# Side-chain replacements in a nanobody against YuaI

The target is the putative N-acetyltransferase YuaI from Pseudomonadota.

Target sequence: MALLAVSYFSLVSYKTLAIMQIAHAAPEDARAVAEIHVDAWRSAYSRILPADYLASLSIGKREEMWKNIIEAGQTELLLAKDGGTVLGWVSFGACRDKDAPPSQAELWAIYVAPNNWFKGVGRQLWLRARELLSQQGYSTCSLWVFAENEPAIRFYKANGFEADTLPPEEFELGGRQLQELRYVCRIDTQSSELLDL

Starting nanobody, numbered sequentially along the chain: EVQLVESGGGVVQPGGSLRLSCAASGNTLSKSLMYWYRQAAGIERELIASIRSAGSTYYVDSVKGRFTISRDNSENTMYLQMNSLRAEDTGLYYCTAPNPEFGPPTRIDAGYWGQGTLVTVSS

Backbone model:
């Protein structure tokens, strides 16, 4: 769950603003990415997935997965850091849906460590990802979200995503039958708004 | 743990047909998004077909009209019917499914993969 709405304000001192930095992940960051992944799942999905399933999640498996993904370069992965501490991360790239036009990107995943929720970390990560995707020539960005993950859906809507008409994708996880919904936003509308000079 | 096992590969003449199967075990994959990939010698795996939870299908241009993806939820099995086979269809065919364990969206390339079944189209 990417929790939202309380941005970490500009009225926080300029010393505090120099604390959070956003940078590309290296393979050495895979452990921190995996730890946040598991911690966020256990907190965000506690009412969606069974407790014994969440307890069984493996940081080691996710670390290996993220290291391989980073090394392969198939996605971009950004970290939000405060000093040496990773607060959250976002993964994004070309849209993997086959009905998507070439100009559509995808937000693959976004997670913030639970103790850093409500501090604007998720929004800052999205804004940087959106900027990079726009610079790469994408005009839209899609994502898939658990239908029952209301806080994440609110976050995405607040950031310009709207529900798509595509039917849900269904799958089983932890013995539960779940659905994912696709949301889409425009990321090139800034040129249209600039024309309102 | 989910296992995917492909079968039905073999040697066939150009213009012939084969039906590949992908049997899943461990967890049910009924209604899951599922894919077929193929790999010709010296080339990276390429997506060739997919089937969504609602049943809609996608095919790359090189197989569209010749290949049909389907599934039987009661047997937890996906199929690829391959007609009008050409020499260029020769390769190792894999089925795959997303692993939702790694989060929604579950399309990160750490999904479940089978071992592959070989299709050879030769005269």
């Amino acid at each position: 769950m990417a929790l939202l709405a309380v941005s970490y304000f500009s009225l926080v001192s300029y010393k505090t603003l120099a604390i959070m930095q956003i940078a590309h992940a290296a393979p050495e960051d895979a452990r921190a990415v995996a730890e946040i992944h598991v911690d966020a799942w256990r907190s965000a999905y506690s009412r969606i997935l069974p407790a014994d399933y969440l307890a069984s999640l493996s940081i080691g498996k996710r670390e290996e997965m993220w290291k391989n993904i980073i090394e392969a370069g198939q996605t971009e992965l950004l970290l939000a850091k405060d000093g040496g501490t990773v607060l959250g991360w976002v993964s994004f790239g070309a849209c993997r849906d086959k009905d998507a036009p070439p100009s559509q990107a995808e937000l693959w995943a976004i997670y913030v460590a639970p103790n850093n929720w409500f501090k604007g970390v998720g929004r800052q990560l999205w804004l940087r990802a959106r900027e990079l995707l726009s610079q790469q020539g994408y005009s839209t960005c899609s994502l898939w979200v658990f239908a029952e993950n209301e806080p994440a859906i609110r976050f995405y809507k607040a950031n310009g995503f709207e529900a798509d008409t595509l039917p849900p994708e269904e799958f089983e996880l932890g013995g539960r039958q779940l659905q994912e919904l696709r949301y889409v936003c425009r990321i090139d509308t800034q040129s249209s708004e600039l024309l309102d000079l | 743990e989910v296992q995917l096992v492909e079968s039905g590969g073999g040697v066939v003449q150009p213009g012939g047909s084969l039906r590949l199967s992908c049997a899943a075990s461990g967890n049910t994959l009924s209604k899951s998004l599922m894919y077929w990939y193929r790999q010709a010698a010296g080339i990276e795996r390429e997506l060739i077909a997919s089937i969504r939870s609602a049943g809609s299908t996608y095919y790359v241009d090189s197989v569209k009209g010749r290949f049909t993806i389907s599934r039987d939820n009661s047997e937890n099995t996906m199929y690829l019917q391959m007609n009008s086979l050409r020499a260029e269809d020769t390769g190792l065919y894999y089925c795959t499914a997303p692993n939702p364990e790694f989060g929604p969206p579950t399309r990160i390339d750490a999904g479940y993969w089978g071992q592959g079944t070989l299709v050879t189209v030769s005269s």

All structures and binding effects described here are computed predictions, and none has been measured.

## The CDR1 and CDR2 contacts

Variant 1 changes the binder's asparagine 27 to proline and leucine 33 to glycine, and is predicted to be severely damaging. Both CDR1 residues only graze the target, Asn27 at target Glu172 and Leu33 at target Glu169 and Glu170. Such light contacts do not explain why the variant has no reliable pose, though proline and glycine may alter the loop's shape. The starting design remains the template, the best design so far, on which each variant is built.

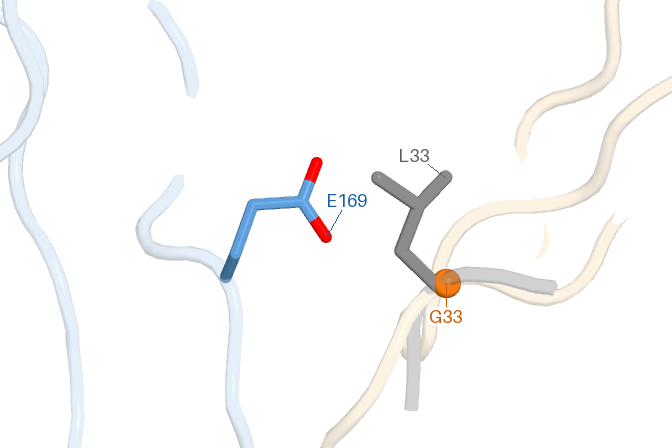
Leucine 33 to glycine is overlaid on the template's pose near target Glu169, with the old side chain gray, the new one orange and target residues blue. Each close-up shows one of several predicted models, with close polar atoms joined by dashes; only those that persist from model to model count as bonds in the text.

Variant 2 combines arginine 52 to glycine, tyrosine 58 to aspartate and arginine 107 to tyrosine. The set is predicted to be highly damaging. In the template, Arg52 forms salt bridges with target Asp99 and Glu169, Arg107 pairs with target Asp97, and Tyr58 rests against target Lys98. Removing positive charges while adding a negative one probably suits this acidic patch poorly.

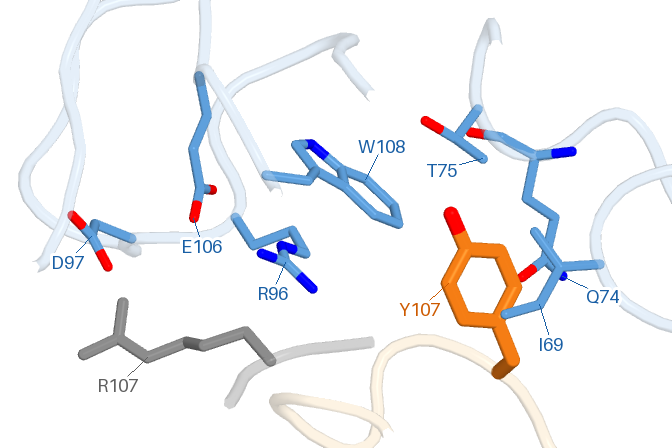
Arginine 107 to tyrosine is overlaid on the template's pose near target Arg96, Asp97 and Trp108.

In variant 3, serine 32 to lysine, serine 53 to arginine and phenylalanine 102 to leucine are together predicted to be strongly damaging. Ser32 lies at the edge of target Glu170, Ser53 hydrogen-bonds to target Glu169 and the Glu170 backbone, and Phe102 lies against target Arg62 and Met65. Positive charge looks attractive beside glutamates, but long side chains may not fit where serine approaches the strand so closely.

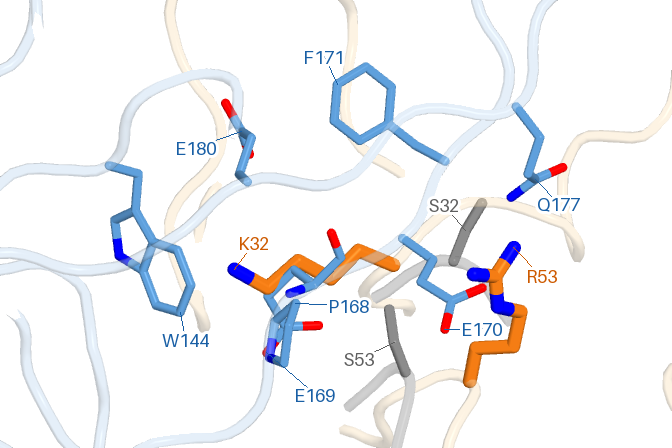
Serine 53 to arginine and serine 32 to lysine are overlaid on the template's pose beside target Glu169, Glu170 and Phe171.

Variant 4, with arginine 52 to leucine and alanine 110 to isoleucine, is predicted to be very damaging. Leucine cannot form the salt bridges of Arg52, and isoleucine may crowd target Met65, which Ala110 touches. Either could explain the lack of a credible complex, and the template stays unchanged.

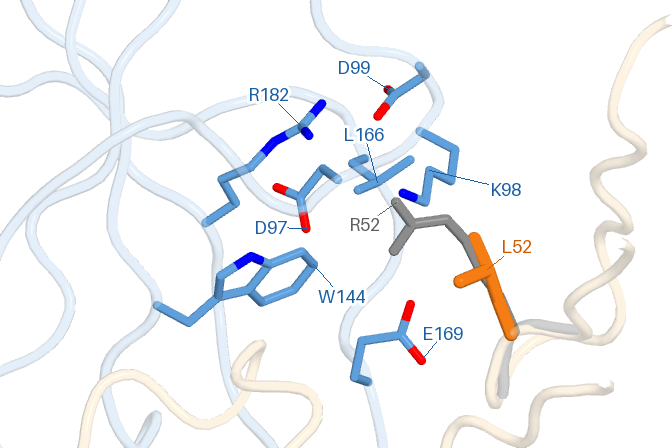
Arginine 52 to leucine is overlaid on the template's pose among target Asp99, Glu169 and Arg182.

## CDR3 and the target's aromatic surface

Variant 5 changes proline 105 to leucine, arginine 107 to phenylalanine and isoleucine 108 to leucine, and is predicted to be advantageous. Leu105 keeps proline's contact with target Trp144, loses that with target Trp108, and gains a backbone hydrogen bond to target Arg96. Phe107 gives up the salt bridge to target Asp97 and only brushes target Arg96, while Leu108 has no lasting contact. Elsewhere, Thr28 gains a hydrogen bond to target Glu172.

These mixed changes do not clearly explain the gain, although removing a positive charge beside target Arg96 may help. The variant becomes the template.

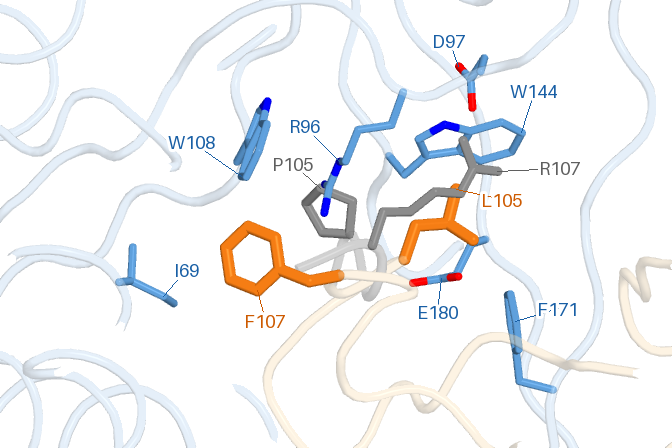
Proline 105 to leucine and arginine 107 to phenylalanine appear with target Arg96, Asp97, Trp108 and Trp144.

Variant 6 carries leucine 33 to histidine, proline 100 to leucine and threonine 106 to proline. It is predicted to be severely damaging. In the template, Leu33 touches target Glu169, Pro100 nestles against target Phe171 and Leu173, and Thr106 skims target Arg96. Because proline restricts the backbone, removing one and adding another could reshape CDR3.

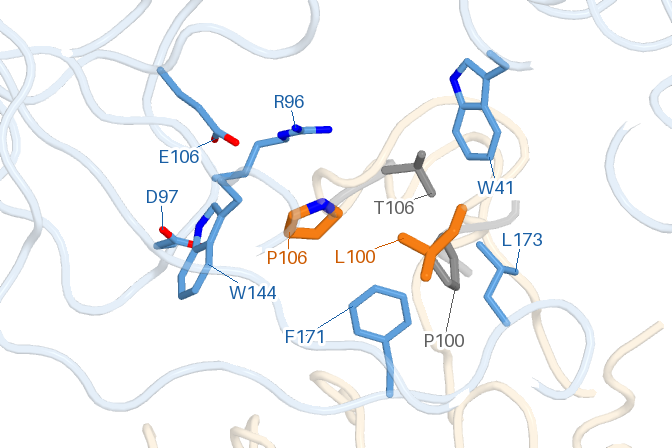
Proline 100 to leucine and threonine 106 to proline appear with target Arg96, Phe171 and Leu173.

Proline 98 to isoleucine, glutamate 101 to glycine and phenylalanine 107 to tyrosine make up variant 7, which is predicted to be highly damaging. Pro98 contacts target Phe171 in the template, and Glu101 forms a salt bridge with target Lys61 and a backbone hydrogen bond to target Arg62. Glycine removes that charge and may loosen the loop. Without a reliable pose, the effect of the new hydroxyl at 107 is unclear.

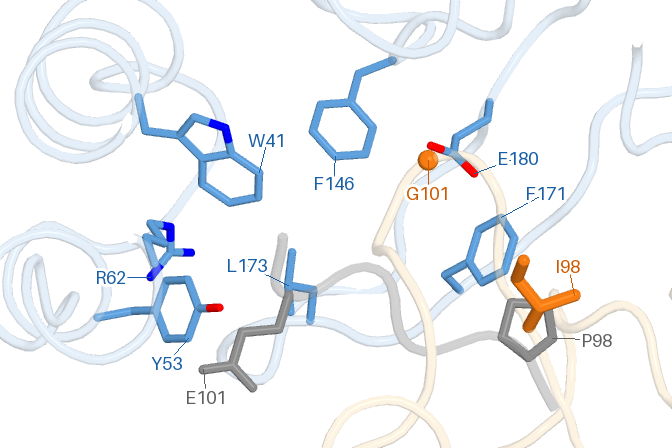
Glutamate 101 to glycine and proline 98 to isoleucine are overlaid on the template's pose near target Tyr53, Arg62 and Phe171.

Variant 8 changes asparagine 27 to serine, serine 32 to tyrosine and phenylalanine 102 to proline, a combination predicted to be strongly damaging. The template's Asn27 and Ser32 hydrogen-bond to the target backbone at Glu172 and Glu170, respectively. Phe102 covers target Lys61, Arg62 and Met65, and its backbone bonds to target His37. Proline probably cannot cover that helix, and tyrosine may be too large at 32.

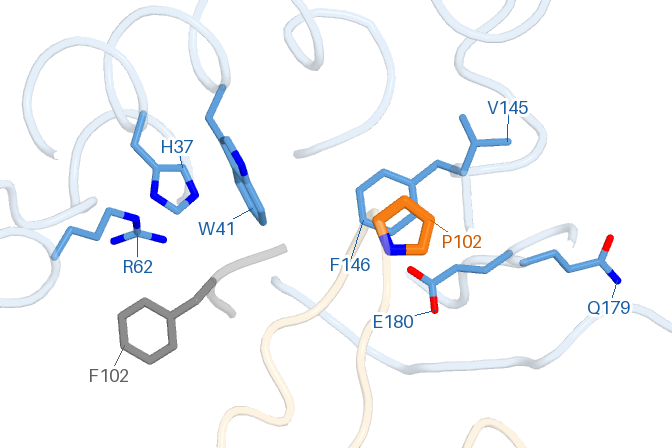
Phenylalanine 102 to proline is overlaid on the template's pose near target His37, Trp41 and Arg62.

## Around the target's Arg96 to Asp99 loop

Variant 9 combines serine 50 to arginine, leucine 108 to isoleucine and aspartate 109 to glutamate, and is predicted to be advantageous. Ser50 has no steady partner, whereas Arg50 reaches target Asp99 to form a salt bridge. Position 108 still makes no lasting contact, position 109 still grazes target Gln74, and Ala110 regains its contact with target Met65. The salt bridge is a plausible cause, though it is not tested alone. All three replacements enter the template.

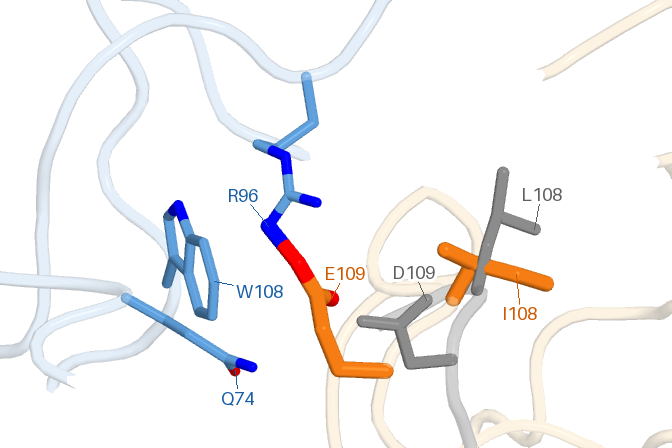
Aspartate 109 to glutamate and leucine 108 to isoleucine appear with target Gln74, Arg96 and Trp108.

In variant 10, threonine 28 to histidine, arginine 52 to tyrosine and glutamate 109 to aspartate are jointly predicted to be very damaging. Thr28 hydrogen-bonds to target Glu172 in the template, while Glu109 is peripheral. Histidine may not reproduce threonine's bonding geometry, and tyrosine cannot replace the salt bridges from Arg52 to target Asp99 and Glu169.

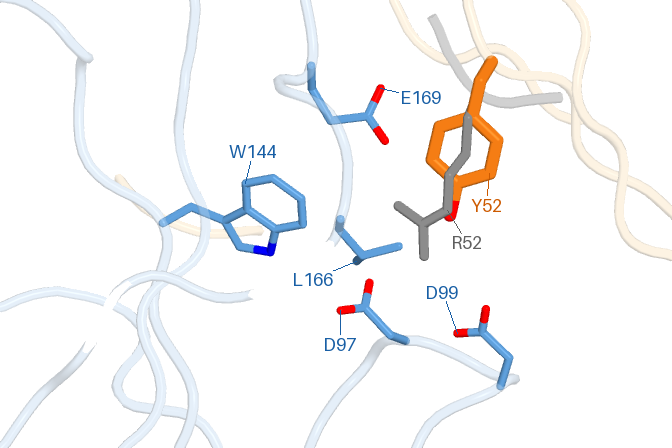
Arginine 52 to tyrosine is overlaid on the template's pose among target Asp97, Asp99 and Glu169.

Variant 11 changes arginine 50 to serine, proline 104 to glycine and threonine 106 to glycine. It is predicted to be damaging, though less so than variant 10. The salt bridge from 50 to target Asp99 disappears, as does the packing of 104 against target Trp144. Gly104 and Gly106 gain backbone hydrogen bonds to target Trp108 and Arg96, respectively, but these apparently do not offset the losses and the added flexibility.

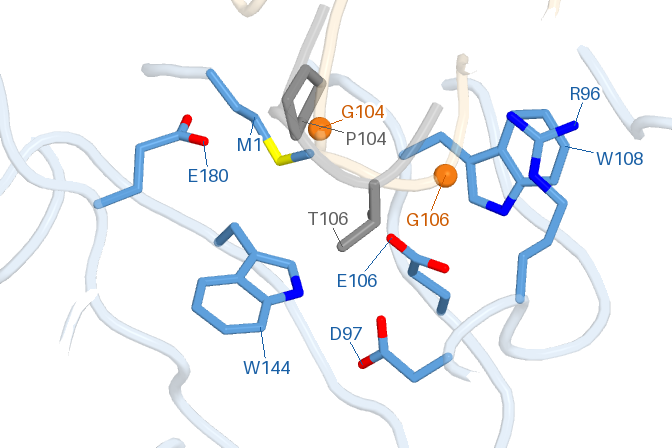
Proline 104 to glycine and threonine 106 to glycine appear with target Arg96, Trp108 and Trp144.

## The CDR3 tip and the CDR2 flank

Variant 12, with serine 32 to isoleucine, glutamate 101 to glutamine and leucine 105 to histidine, is predicted to be severely damaging. In the template, still variant 9, Glu101 hydrogen-bonds to target Tyr53 and forms a salt bridge with target Arg62. Glutamine keeps the shape but lacks the charge. The other replacements may crowd target Glu170 near Ser32 or disturb the backbone hydrogen bond from Leu105 to target Glu180.

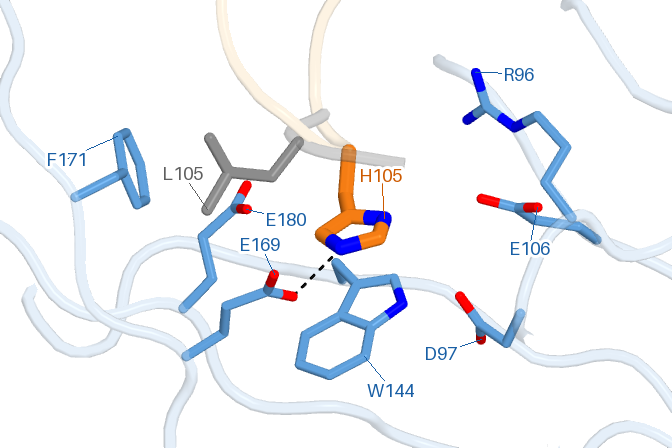
Leucine 105 to histidine appears with target Trp144, Phe171 and Glu180.

Variant 13 carries tyrosine 58 to tryptophan, leucine 105 to threonine and glutamate 109 to serine, and is predicted to be highly damaging. Tryptophan may be too bulky where Tyr58 meets target Lys98, and branched threonine may distort the backbone near target Glu180. Glu109 only skims target Gln74, so its contacts offer little explanation.

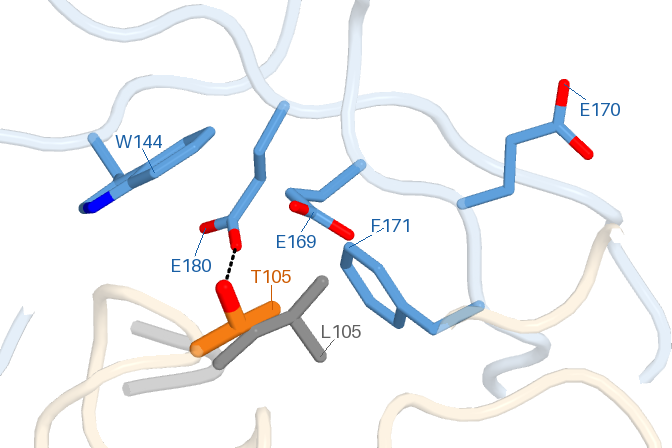
Leucine 105 to threonine appears with target Trp144, Glu169 and Glu180.

Leucine 33 to histidine, serine 53 to histidine and phenylalanine 102 to tyrosine form variant 14, which is predicted to be strongly damaging. Leu33 and Ser53 both lie against target Glu169, where rigid rings could disrupt the serine's hydrogen bonds. Tyrosine adds a hydroxyl that may be hard to accommodate against target Lys61, Arg62 and Met65.

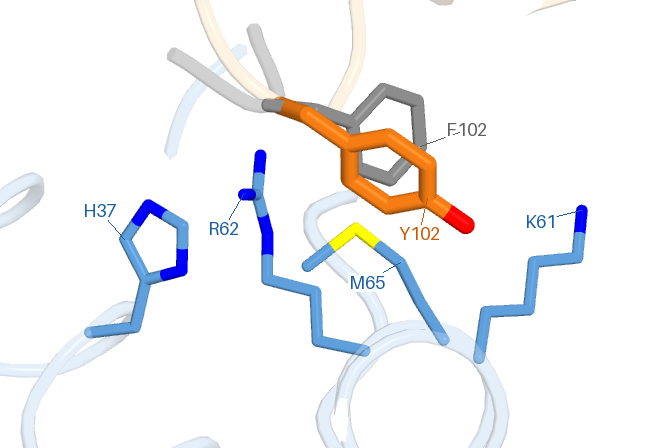
Phenylalanine 102 to tyrosine appears with target His37, Lys61, Arg62 and Met65.

Variant 15 changes tyrosine 58 to phenylalanine and leucine 105 to proline, and is predicted to be strongly advantageous. Phe58 keeps the contact with target Lys98 and adds one with target Asp99. Pro105 trades a backbone hydrogen bond for packing against target Trp144 and Glu180. Neighbouring Thr106 now settles against target Arg96, Asp97 and Glu106, although Ala110 leaves target Met65.

Proline may hold CDR3 in a better-fitting shape, in which case variant 5 gains despite losing it, but its effect cannot be separated from that of Phe58. Both replacements are kept.

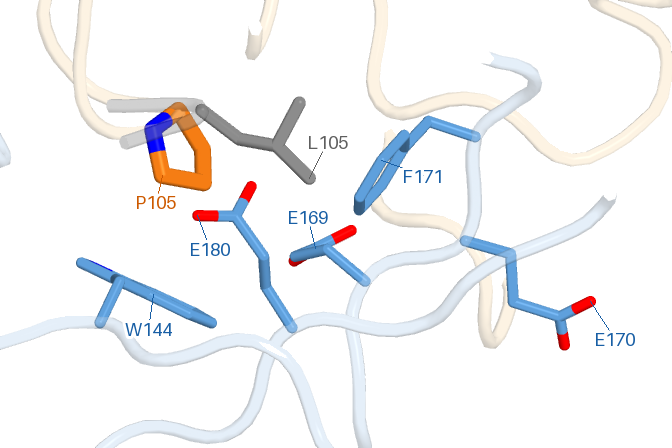
Leucine 105 to proline appears with target Trp144, Phe171 and Glu180.

## The whole interface

Variant 15 is the best design overall, with a confidently modelled interface and a large predicted advantage over the start. It differs from the start at Arg50, Phe58, Phe107 and Glu109.

Final sequence: EVQLVESGGGVVQPGGSLRLSCAASGNTLSKSLMYWYRQAAGIERELIARIRSAGSTFYVDSVKGRFTISRDNSENTMYLQMNSLRAEDTGLYYCTAPNPEFGPPTFIEAGYWGQGTLVTVSS

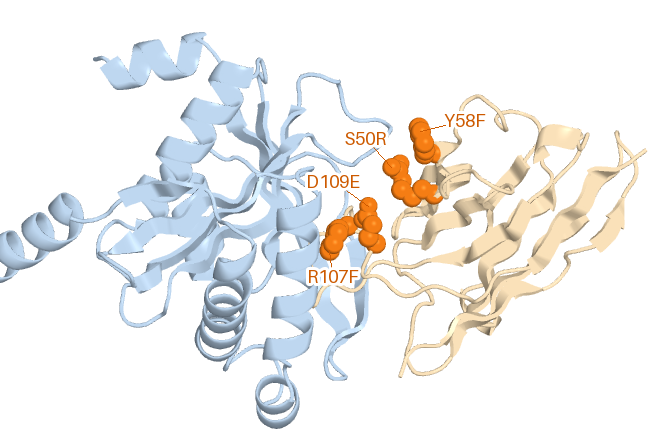
The final complex shows the target in pale blue and the binder in pale orange, with side chains that differ from the start as orange spheres.

Every variant combines replacements, so preferences at single positions are inferences. In CDR2, the predictions favor arginines at 50 and 52 facing the acidic patch of target Asp97, Asp99 and Glu169. They also favor a small hydrogen-bonding serine at 53 and phenylalanine at 58 against target Lys98. In CDR1, they favor keeping Asn27, Thr28, Ser32 and Leu33 along the target strand from Glu169 to Glu172.

In CDR3, the favored pattern has prolines at 100, 104 and 105 against the target's aromatic residues, a negative Glu101 at target Arg62, and the nonpolar ring of Phe102 against target Met65. Thr106, Phe107 and Glu109 gather around target Arg96, with Glu109 forming a salt bridge in the final model.

The predictions disfavor combinations that remove the charge at 52 or 101, put bulky side chains at 32 or 53, replace Leu33 or Phe102, or introduce glycine into the contact loops.